# Reading a Nanobody Interface, One Trial at a Time

The surface covered here is a patch of helices, a strand and the loops beside them. Acidic side chains lie towards one side, a lysine and several histidines towards the other, with greasy residues between. It belongs to a glycosyltransferase from Pseudomonadota, an enzyme class that transfers sugars; the sequence shown may be only one domain. The binder is a nanobody, numbered sequentially from its first residue. Every structure and every effect on binding described below was computed by a structure prediction model that scores interfaces; none was measured.

Target sequence: MNIFQIFISDEGEKDVVFSPYLEMAINSVKSSIPHTSHHIYSHQELREWIQHEYGNEILQAFDKLIPYAFKADLARYLLLYKFGGWYFDISVRVLNGVNVGNDIDFITFFDMPLYSKVSYACNNAIIYSKAKSIILEDTINEVLKNIANENYGKSVLAPTGPICLGKFVAKHTEKLNIHTGLFTELTPSYPNKNRGFVLDNGILFALHKPGNIGGDLTQLGAKGTNNYGELYRVRNIYNKNIHLPNDLILNYNI
Starting nanobody sequence: QVQLVESGGGLVRPGGSLRLSCAASGSTASIDAMGWYRQAPGKQRELVARITYGGSTNYADSVKGRFTISRDNAKNAVYLQMNSLKPEDTAVYYCNAEPSFPGRPDYWGQGTQVTVSS

Predicted complex (target, then binder):
Amino acid sequence: MNIFQIFISDEGEKDVVFSPYLEMAINSVKSSIPHTSHHIYSHQELREWIQHEYGNEILQAFDKLIPYAFKADLARYLLLYKFGGWYFDISVRVLNGVNVGNDIDFITFFDMPLYSKVSYACNNAIIYSKAKSIILEDTINEVLKNIANENYGKSVLAPTGPICLGKFVAKHTEKLNIHTGLFTELTPSYPNKNRGFVLDNGILFALHKPGNIGGDLTQLGAKGTNNYGELYRVRNIYNKNIHLPNDLILNYNI
Amino acid sequence: QVQLVESGGGLVRPGGSLRLSCAASGSTASIDAMGWYRQAPGKQRELVARITYGGSTNYADSVKGRFTISRDNAKNAVYLQMNSLKPEDTAVYYCNAEPSFPGRPDYWGQGTQVTVSS
């Protein structure tokens, strides 16, 4: 069982110093989830891995994304597609272990409909997948298409995020053994402070990071991140100097 | 940066026991598996035992049933209990830690001598 986490920042990977909260969150994943390997990918390590594994055109798609959270979205799908296993955002605090049976193809969590405005969005902060999942293949190919066409979609969640993933979870629900939990507010008085991931058996699996700025870990003591919500609002999520084939897909380039 | 400090080596008779300890300090959230390698004179360094933060273990076949690796996550420490020691176990034992960041070199301790002889 592989565990993948991603931390993209301007500060580089050599001397990453995690805040006490992030250290506790990382250790909560390692202690709670049975695994044989645990990997934290930095920006440079992702670029090197993507180029080696998928070639220069897929690397250019990754580089064309400006928001670090959007880069991390594409990269988590690519890692899980190649290796299978778990992905956790670095700020997620896991509270309980879970046994993943050999028959389980995918584990995800419905995103909150009040924010997504769709019935099918799946929060991508926590994903379990078998290797070579058709859900992730379809998701990756849609992300590549969105990048190549500079598509913004209807919200910040659409180009790479929960709306994109949730579409293809929904498409494959009849053919795959998918366990879908719920990402929900736990305390109503300040809904951005206490959000959690509830498994489909009702167990509170994990806590989401506190904060009101998507993808920006500054309030958790991280430095050198960027604000994907701001970049989306000012229409600056794609590097206009990078041009991609209109038909770029994962499977036809190999 | 992670630093590893070993202790507990020494001289012991065949059939005896030793307990090795290794303490990690520094940026320890970015390491996962820790363990022990050994190197006898004129031989290549070989894995002895490995344990993840979550407690999953791997042993070399030559030490299974005789050696036990354990971990104290609160202290960032790993221990190797070596029982039924043989002359063939004589080596320098190195603590090892695997970084969670791919492509980075492993961390190594300075080594501690274990000598099994009459």

In the starting model, the nanobody's CDR1 and CDR2 lay around target K30 and H35. Binder D32 contacted K30 and H38 and hydrogen-bonded to H35, while Y53 rested against N27, K30 and S31. In CDR3, S100 paired with H38 and I40, F101 sat among V16, F18 and I40, and R104 reached E13, K14 and E45. Each trial below altered the running best, which at first was this design.

Trial 1 combined two CDR3 mutations, P102R and R104D. Relative to the running best, the pair greatly weakened the predicted association with the target. P102 had rested on H39 and Y41, while R104 formed a salt bridge with E45 and hydrogen-bonded to the backbone of E13. No reliable placement emerged for the variant, so its new contacts are unknown. Putting an acid at 104, near E13 and E45, probably replaced attraction with repulsion. The starting design remained the running best.

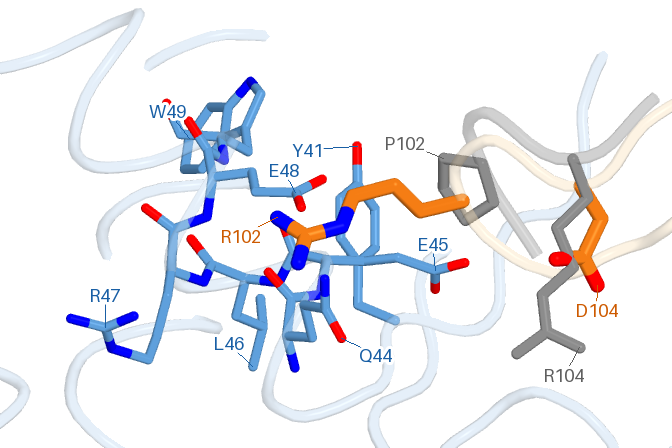
P102R and R104D on the earlier design's pose, with the old side chains gray, the new ones orange and target residues including Y41, E45 and E48 blue. Only one of the repeated predictions is pictured each time, with dashes for its possible hydrogen bonds; the description keeps to bonds found in a majority of the models.

Trial 2 combined I31L and D32Y in CDR1 with S56N in CDR2. The call, as predicted: much worse. I31 had made a backbone hydrogen bond to K30, D32 had contacted K30, H35 and H38, and the S56 side chain had hydrogen-bonded to the backbone of H35. The model did not settle on a dependable pose for the replacements. Tyrosine lacks aspartate's negative charge, which may have mattered beside K30. The starting design was kept.

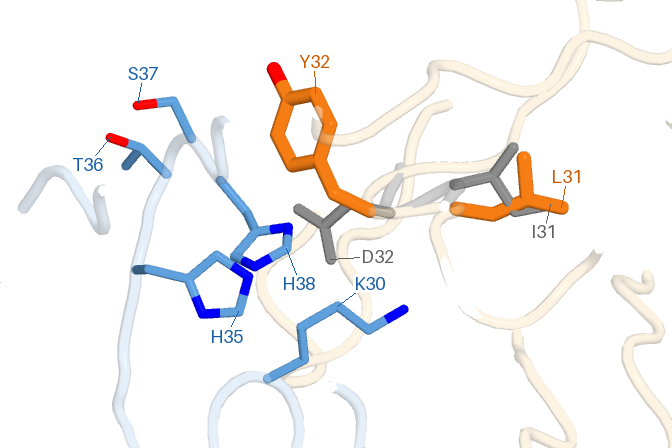
D32Y and I31L on the earlier design's pose, near target residues K30, H35 and H38.

Trial 3 joined I31L in CDR1 to S100D in CDR3. In this variant, predicted recognition of the target was poorer than in the running best. Yet L31 kept the backbone hydrogen bond to K30, and D100 kept the contacts of S100 with H38 and I40 while adding a salt bridge to K30. P102 also gained contact with E45. The listed contacts therefore do not explain the loss, and the starting design stayed in place.

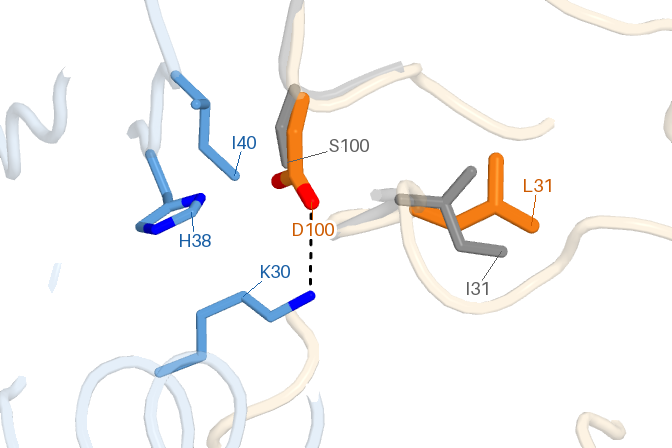
S100D and I31L beside target residues K30, H38 and I40.

Trial 4 joined I31V in CDR1 to P102K in CDR3. Seemingly, the variant's predicted affinity was higher than that of the running best. V31 preserved the backbone hydrogen bond to K30. K102 gave up P102's contact with H39 but still touched Y41, and its backbone hydrogen-bonded to E45. T52 gained contact with H35, while S100 no longer packed against H38. A positive side chain near E45 may have helped, though the two mutations were not separated. This variant became the running best.

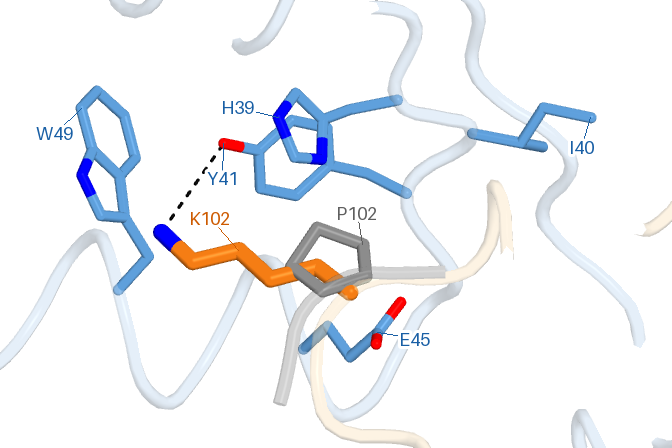
P102K near target residues H39, Y41 and E45.

Trial 5 joined D32R in CDR1 to S100G in CDR3. The short version: much worse binding was predicted. D32 had contacted K30 and H38 and hydrogen-bonded to H35; S100 had hydrogen-bonded to H38 and paired backbone to backbone with I40. The variant's own contacts could not be read with confidence. Arginine would probably repel K30, and glycine has no side chain with which to bond H38. The trial 4 design was retained.

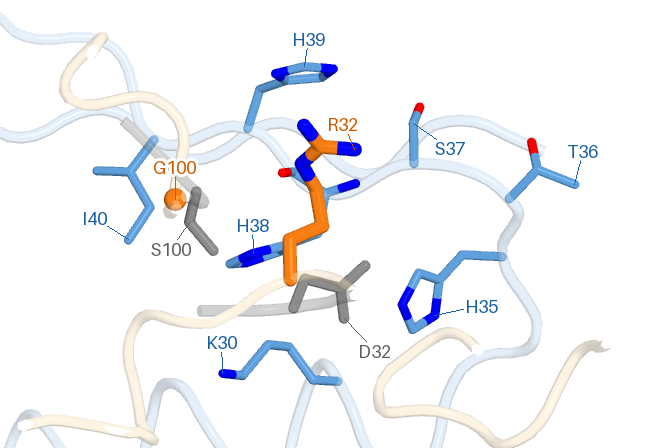
D32R and S100G on the earlier design's pose, near target residues K30, H35, H38 and I40.

Trial 6 joined A29F in CDR1 to Y53R in CDR2. As far as predicted binding goes, the pair was strongly detrimental. A29 had nestled against E23 and I26, and Y53 had covered N27, K30 and S31. What replaced those contacts is uncertain, because the pose was unreliable. Arginine at 53 would bring positive charge towards K30, a likely source of repulsion. The trial 4 design still led.

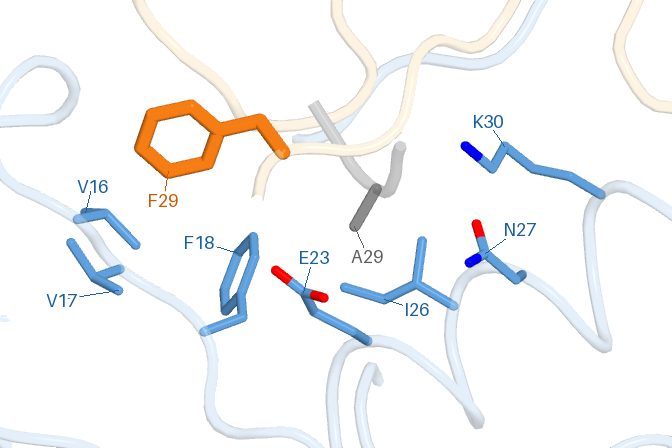
A29F on the earlier design's pose, near target residues E23, I26 and K30.

Trial 7 combined T28R in CDR1, Y53R in CDR2 and S100A in CDR3. Relative to the running best, the trio greatly weakened the predicted association. T28 had hydrogen-bonded to N27 and, through its backbone, to K30; Y53 had also lain against K30, and S100 had bonded to H38. The variant had no trustworthy pose. Two added arginines near K30 offer a plausible reason, though alanine's missing hydroxyl may also have contributed. The trial 4 design carried on.

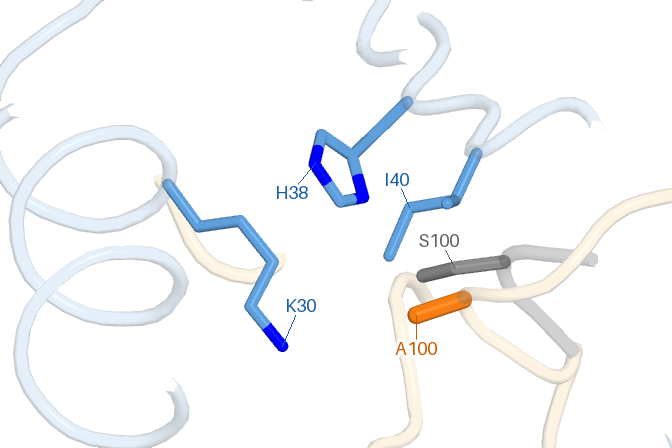
S100A on the earlier design's pose, beside target residues K30, H38 and I40.

Trial 8 joined T52S in CDR2 to S100F in CDR3. The call, as predicted: much worse. T52 had touched H35 and T36, and S100 had sat against I40 while hydrogen-bonding to H38. The new arrangement could not be resolved. Phenylalanine is far larger than serine and cannot replace its hydroxyl, so crowding at 100 is a reasonable suspicion. The running best was unchanged.

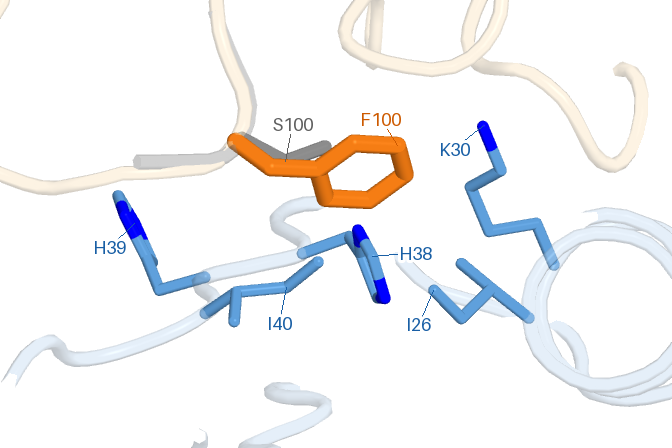
S100F on the earlier design's pose, near target residues K30, H38 and I40.

Trial 9 joined D32F in CDR1 to G54E in CDR2. In this variant, predicted recognition was far poorer than in the running best. F32 touched T36, S37 and H38 but lost D32's contacts with K30 and H35. E54 met P34 and hydrogen-bonded to the backbone of H35, but G54's backbone pairing with K30 disappeared. So did R50's hydrogen bond to the backbone of T36. Exchanging an acid for a neutral aromatic ring beside K30 probably cost favorable charge. The trial 4 design held its place.

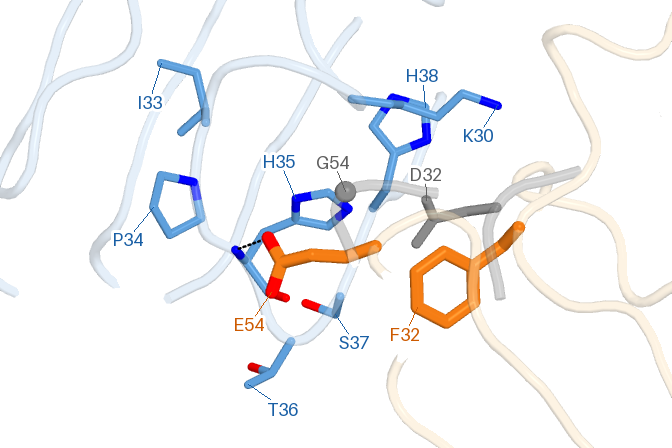
D32F and G54E near target residues K30, P34, H35 and H38.

Trial 10 joined V31I to D32N, both in CDR1. Seemingly, the variant's predicted affinity was lower than that of the running best. I31 kept the backbone hydrogen bond to K30. N32 hydrogen-bonded to the backbone of H38 but lost contact with K30 and H35, and R50's bond to T36 also vanished. Asparagine is close to aspartate in size but uncharged, so lost attraction to K30 is a fair inference. The trial 4 design was kept.

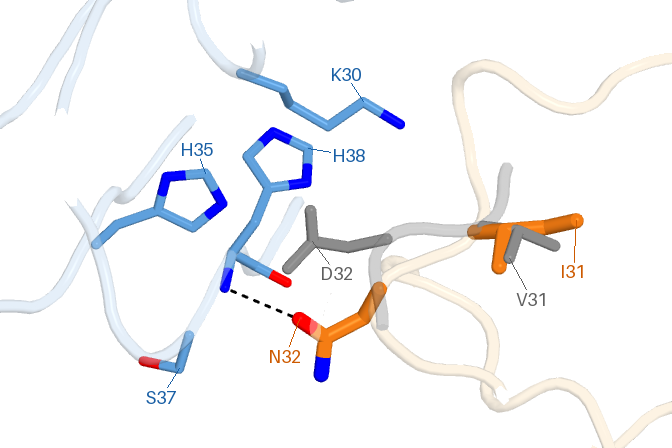
D32N and V31I beside target residues K30, H35 and H38.

Trial 11 combined D32L in CDR1, T52N in CDR2 and G103P in CDR3. The short version: much worse binding was predicted. D32 had engaged K30, H35 and H38, T52 had touched H35 and T36, and G103 had made a backbone hydrogen bond to E45. No firm pose replaced them. Leucine cannot supply aspartate's charge or hydrogen bonds, which may account for part of the loss. The trial 4 design stood.

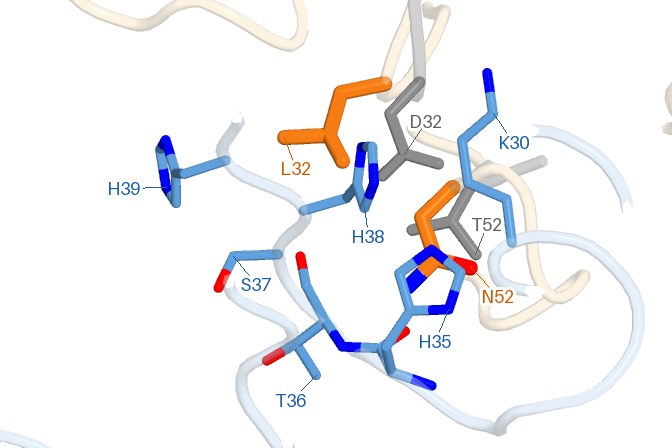
D32L and T52N on the earlier design's pose, near target residues K30, H35, T36 and H38.

Trial 12 joined S27R in CDR1 to G54D in CDR2. As far as predicted binding goes, the pair was beneficial. R27 lost S27's hydrogen bond to E23 and made only a glancing contact with V17. D54, however, kept the backbone pairing with K30, added contacts with S31, P34 and H35, and hydrogen-bonded to H35. A small acid plausibly suits this polar, partly basic spot, although the pair was not split. This variant became the running best.

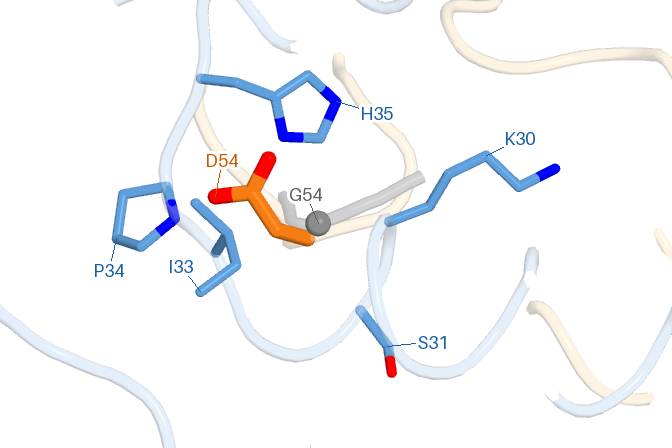
G54D near target residues K30, S31, P34 and H35.

Trial 13 combined R27S and S30L in CDR1 with G103R in CDR3. Relative to the running best, the trio greatly strengthened the predicted association. S27 regained the hydrogen bond to E23, and L30, where serine had made no steady contact, now touched F18. R103 replaced a marginal contact with E45 by packing on E13 and E45 and forming a salt bridge with E48. D32 shifted from K30 and H35 to S37 and H38. Arginine's charge probably suits the acidic cluster, but no single mutation was isolated. This variant became the running best.

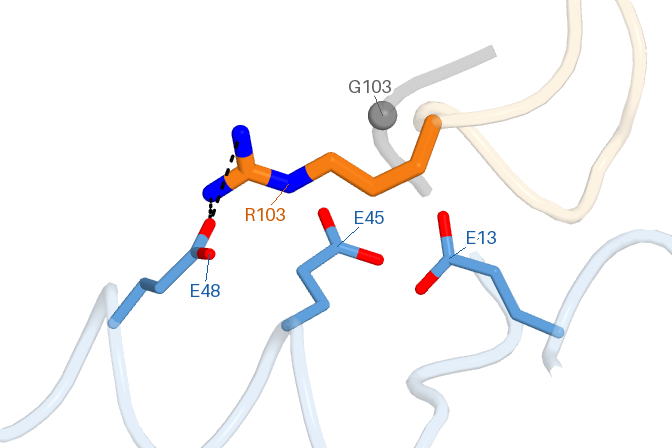
G103R among target residues E13, E45 and E48.

Trial 14 joined D32K in CDR1 to R103K in CDR3. The call, as predicted: much worse. D32 had been touching S37 and H38 and hydrogen-bonding to the latter's backbone, while R103 had engaged E13, E45 and E48. The variant's pose was too uncertain to interpret. Since lysine preserves the positive charge at 103, the charge reversal at 32, close to K30, is the likelier problem. The trial 13 design remained.

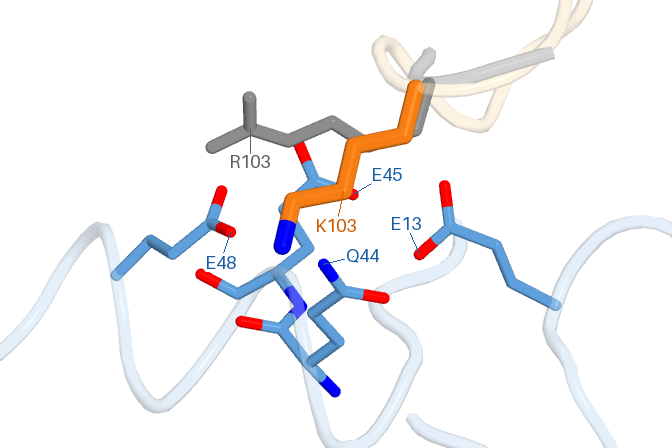
R103K on the earlier design's pose, near target residues E13, E45 and E48.

Trial 15 joined V31T to D32R, both in CDR1. In this variant, predicted recognition was far poorer than in the running best. V31 had supplied a backbone hydrogen bond to K30, and D32 had contacted S37 and H38. The model offered no dependable view of their replacements. Arginine again reversed the charge at 32, a probable liability near K30. The trial 13 design was retained.

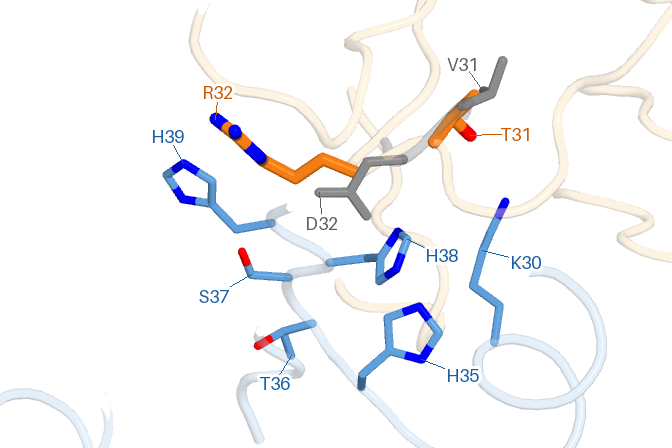
D32R and V31T on the earlier design's pose, near target residues K30, S37 and H38.

Trial 16 joined T52G in CDR2 to P105Y in CDR3. Seemingly, the variant's predicted affinity was much lower than that of the running best. T52 had rested on T36, whereas P105 had made no steady contact with the target. The resulting pose was unclear. Glycine removes the side chain that met T36, but that small loss hardly explains so large a drop. The trial 13 design still led.

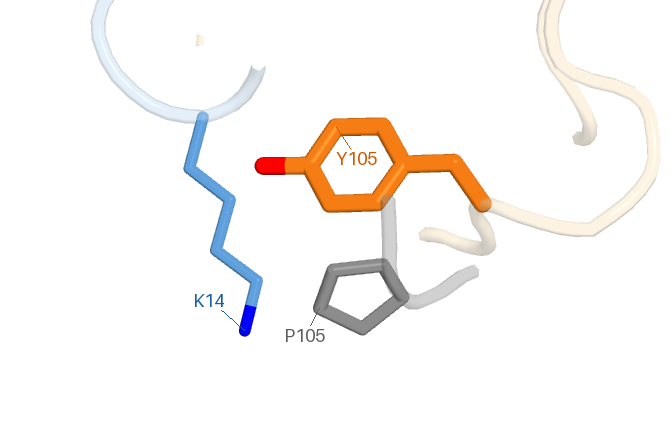
P105Y on the earlier design's pose, near target residue K14.

Trial 17 joined D54H in CDR2 to S100G in CDR3. The short version: much worse binding was predicted. D54 had packed on H35 and T36 and paired with H35 backbone to backbone; S100 had bonded to H38 and I40. The variant's contacts could not be established. Histidine lacks aspartate's negative charge, and glycine lacks serine's hydroxyl; either change may have hurt. The trial 13 design stayed the running best.

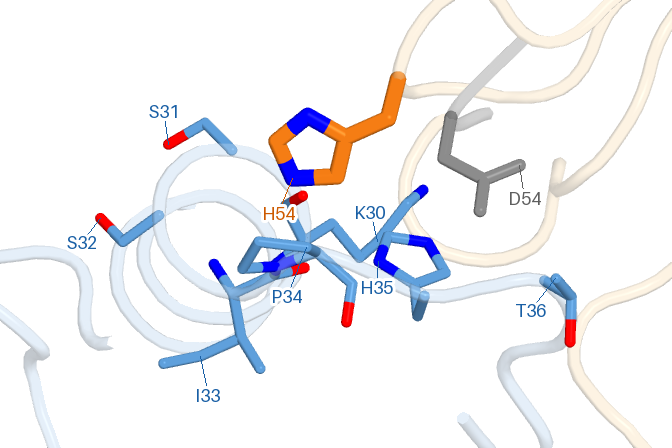
D54H near target residues K30, P34, H35 and T36.

The overall best was therefore the trial 13 design, predicted to bind far better than the start. It differed from the start by S30L, I31V, G54D, P102K and G103R.

Final nanobody sequence: QVQLVESGGGLVRPGGSLRLSCAASGSTALVDAMGWYRQAPGKQRELVARITYDGSTNYADSVKGRFTISRDNAKNAVYLQMNSLKPEDTAVYYCNAEPSFKRRPDYWGQGTQVTVSS

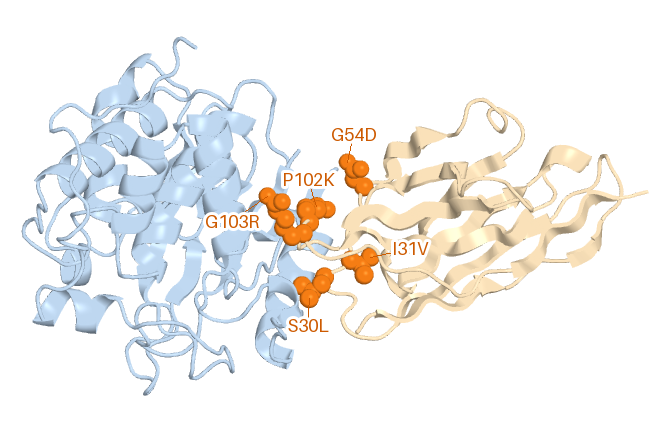
The whole final complex, with the target pale blue, the binder pale orange and the side chains that differ from the start as orange spheres.

What does this target want from a binder? Near target K30, H35 and H38, the predictions favor an acid at binder position 32: tyrosine, phenylalanine, leucine, asparagine, lysine and arginine all appeared in weaker variants, though never alone. Aspartate at 54 also belonged to the improved designs, whereas glutamate and histidine there came with losses. Y53 is best kept, since arginine failed in both combinations that carried it.

At 100, a small side chain with a hydroxyl is favored; glycine, alanine, phenylalanine and even aspartate accompanied losses. Valine at 31 and leucine at 30, beside F18, came with gains but were never isolated. F101, set among V16, F18 and I40, was never varied, so its importance is only suggested by its contacts.

Towards E13, E45 and E48, the predictions favor positive charge: K102, R103 and R104 together line this side in the best design. The things to avoid are an acid at 104, added positive charge near K30, and bulk at 100. Because every trial changed more than one residue, these remain working preferences, best checked by single mutations.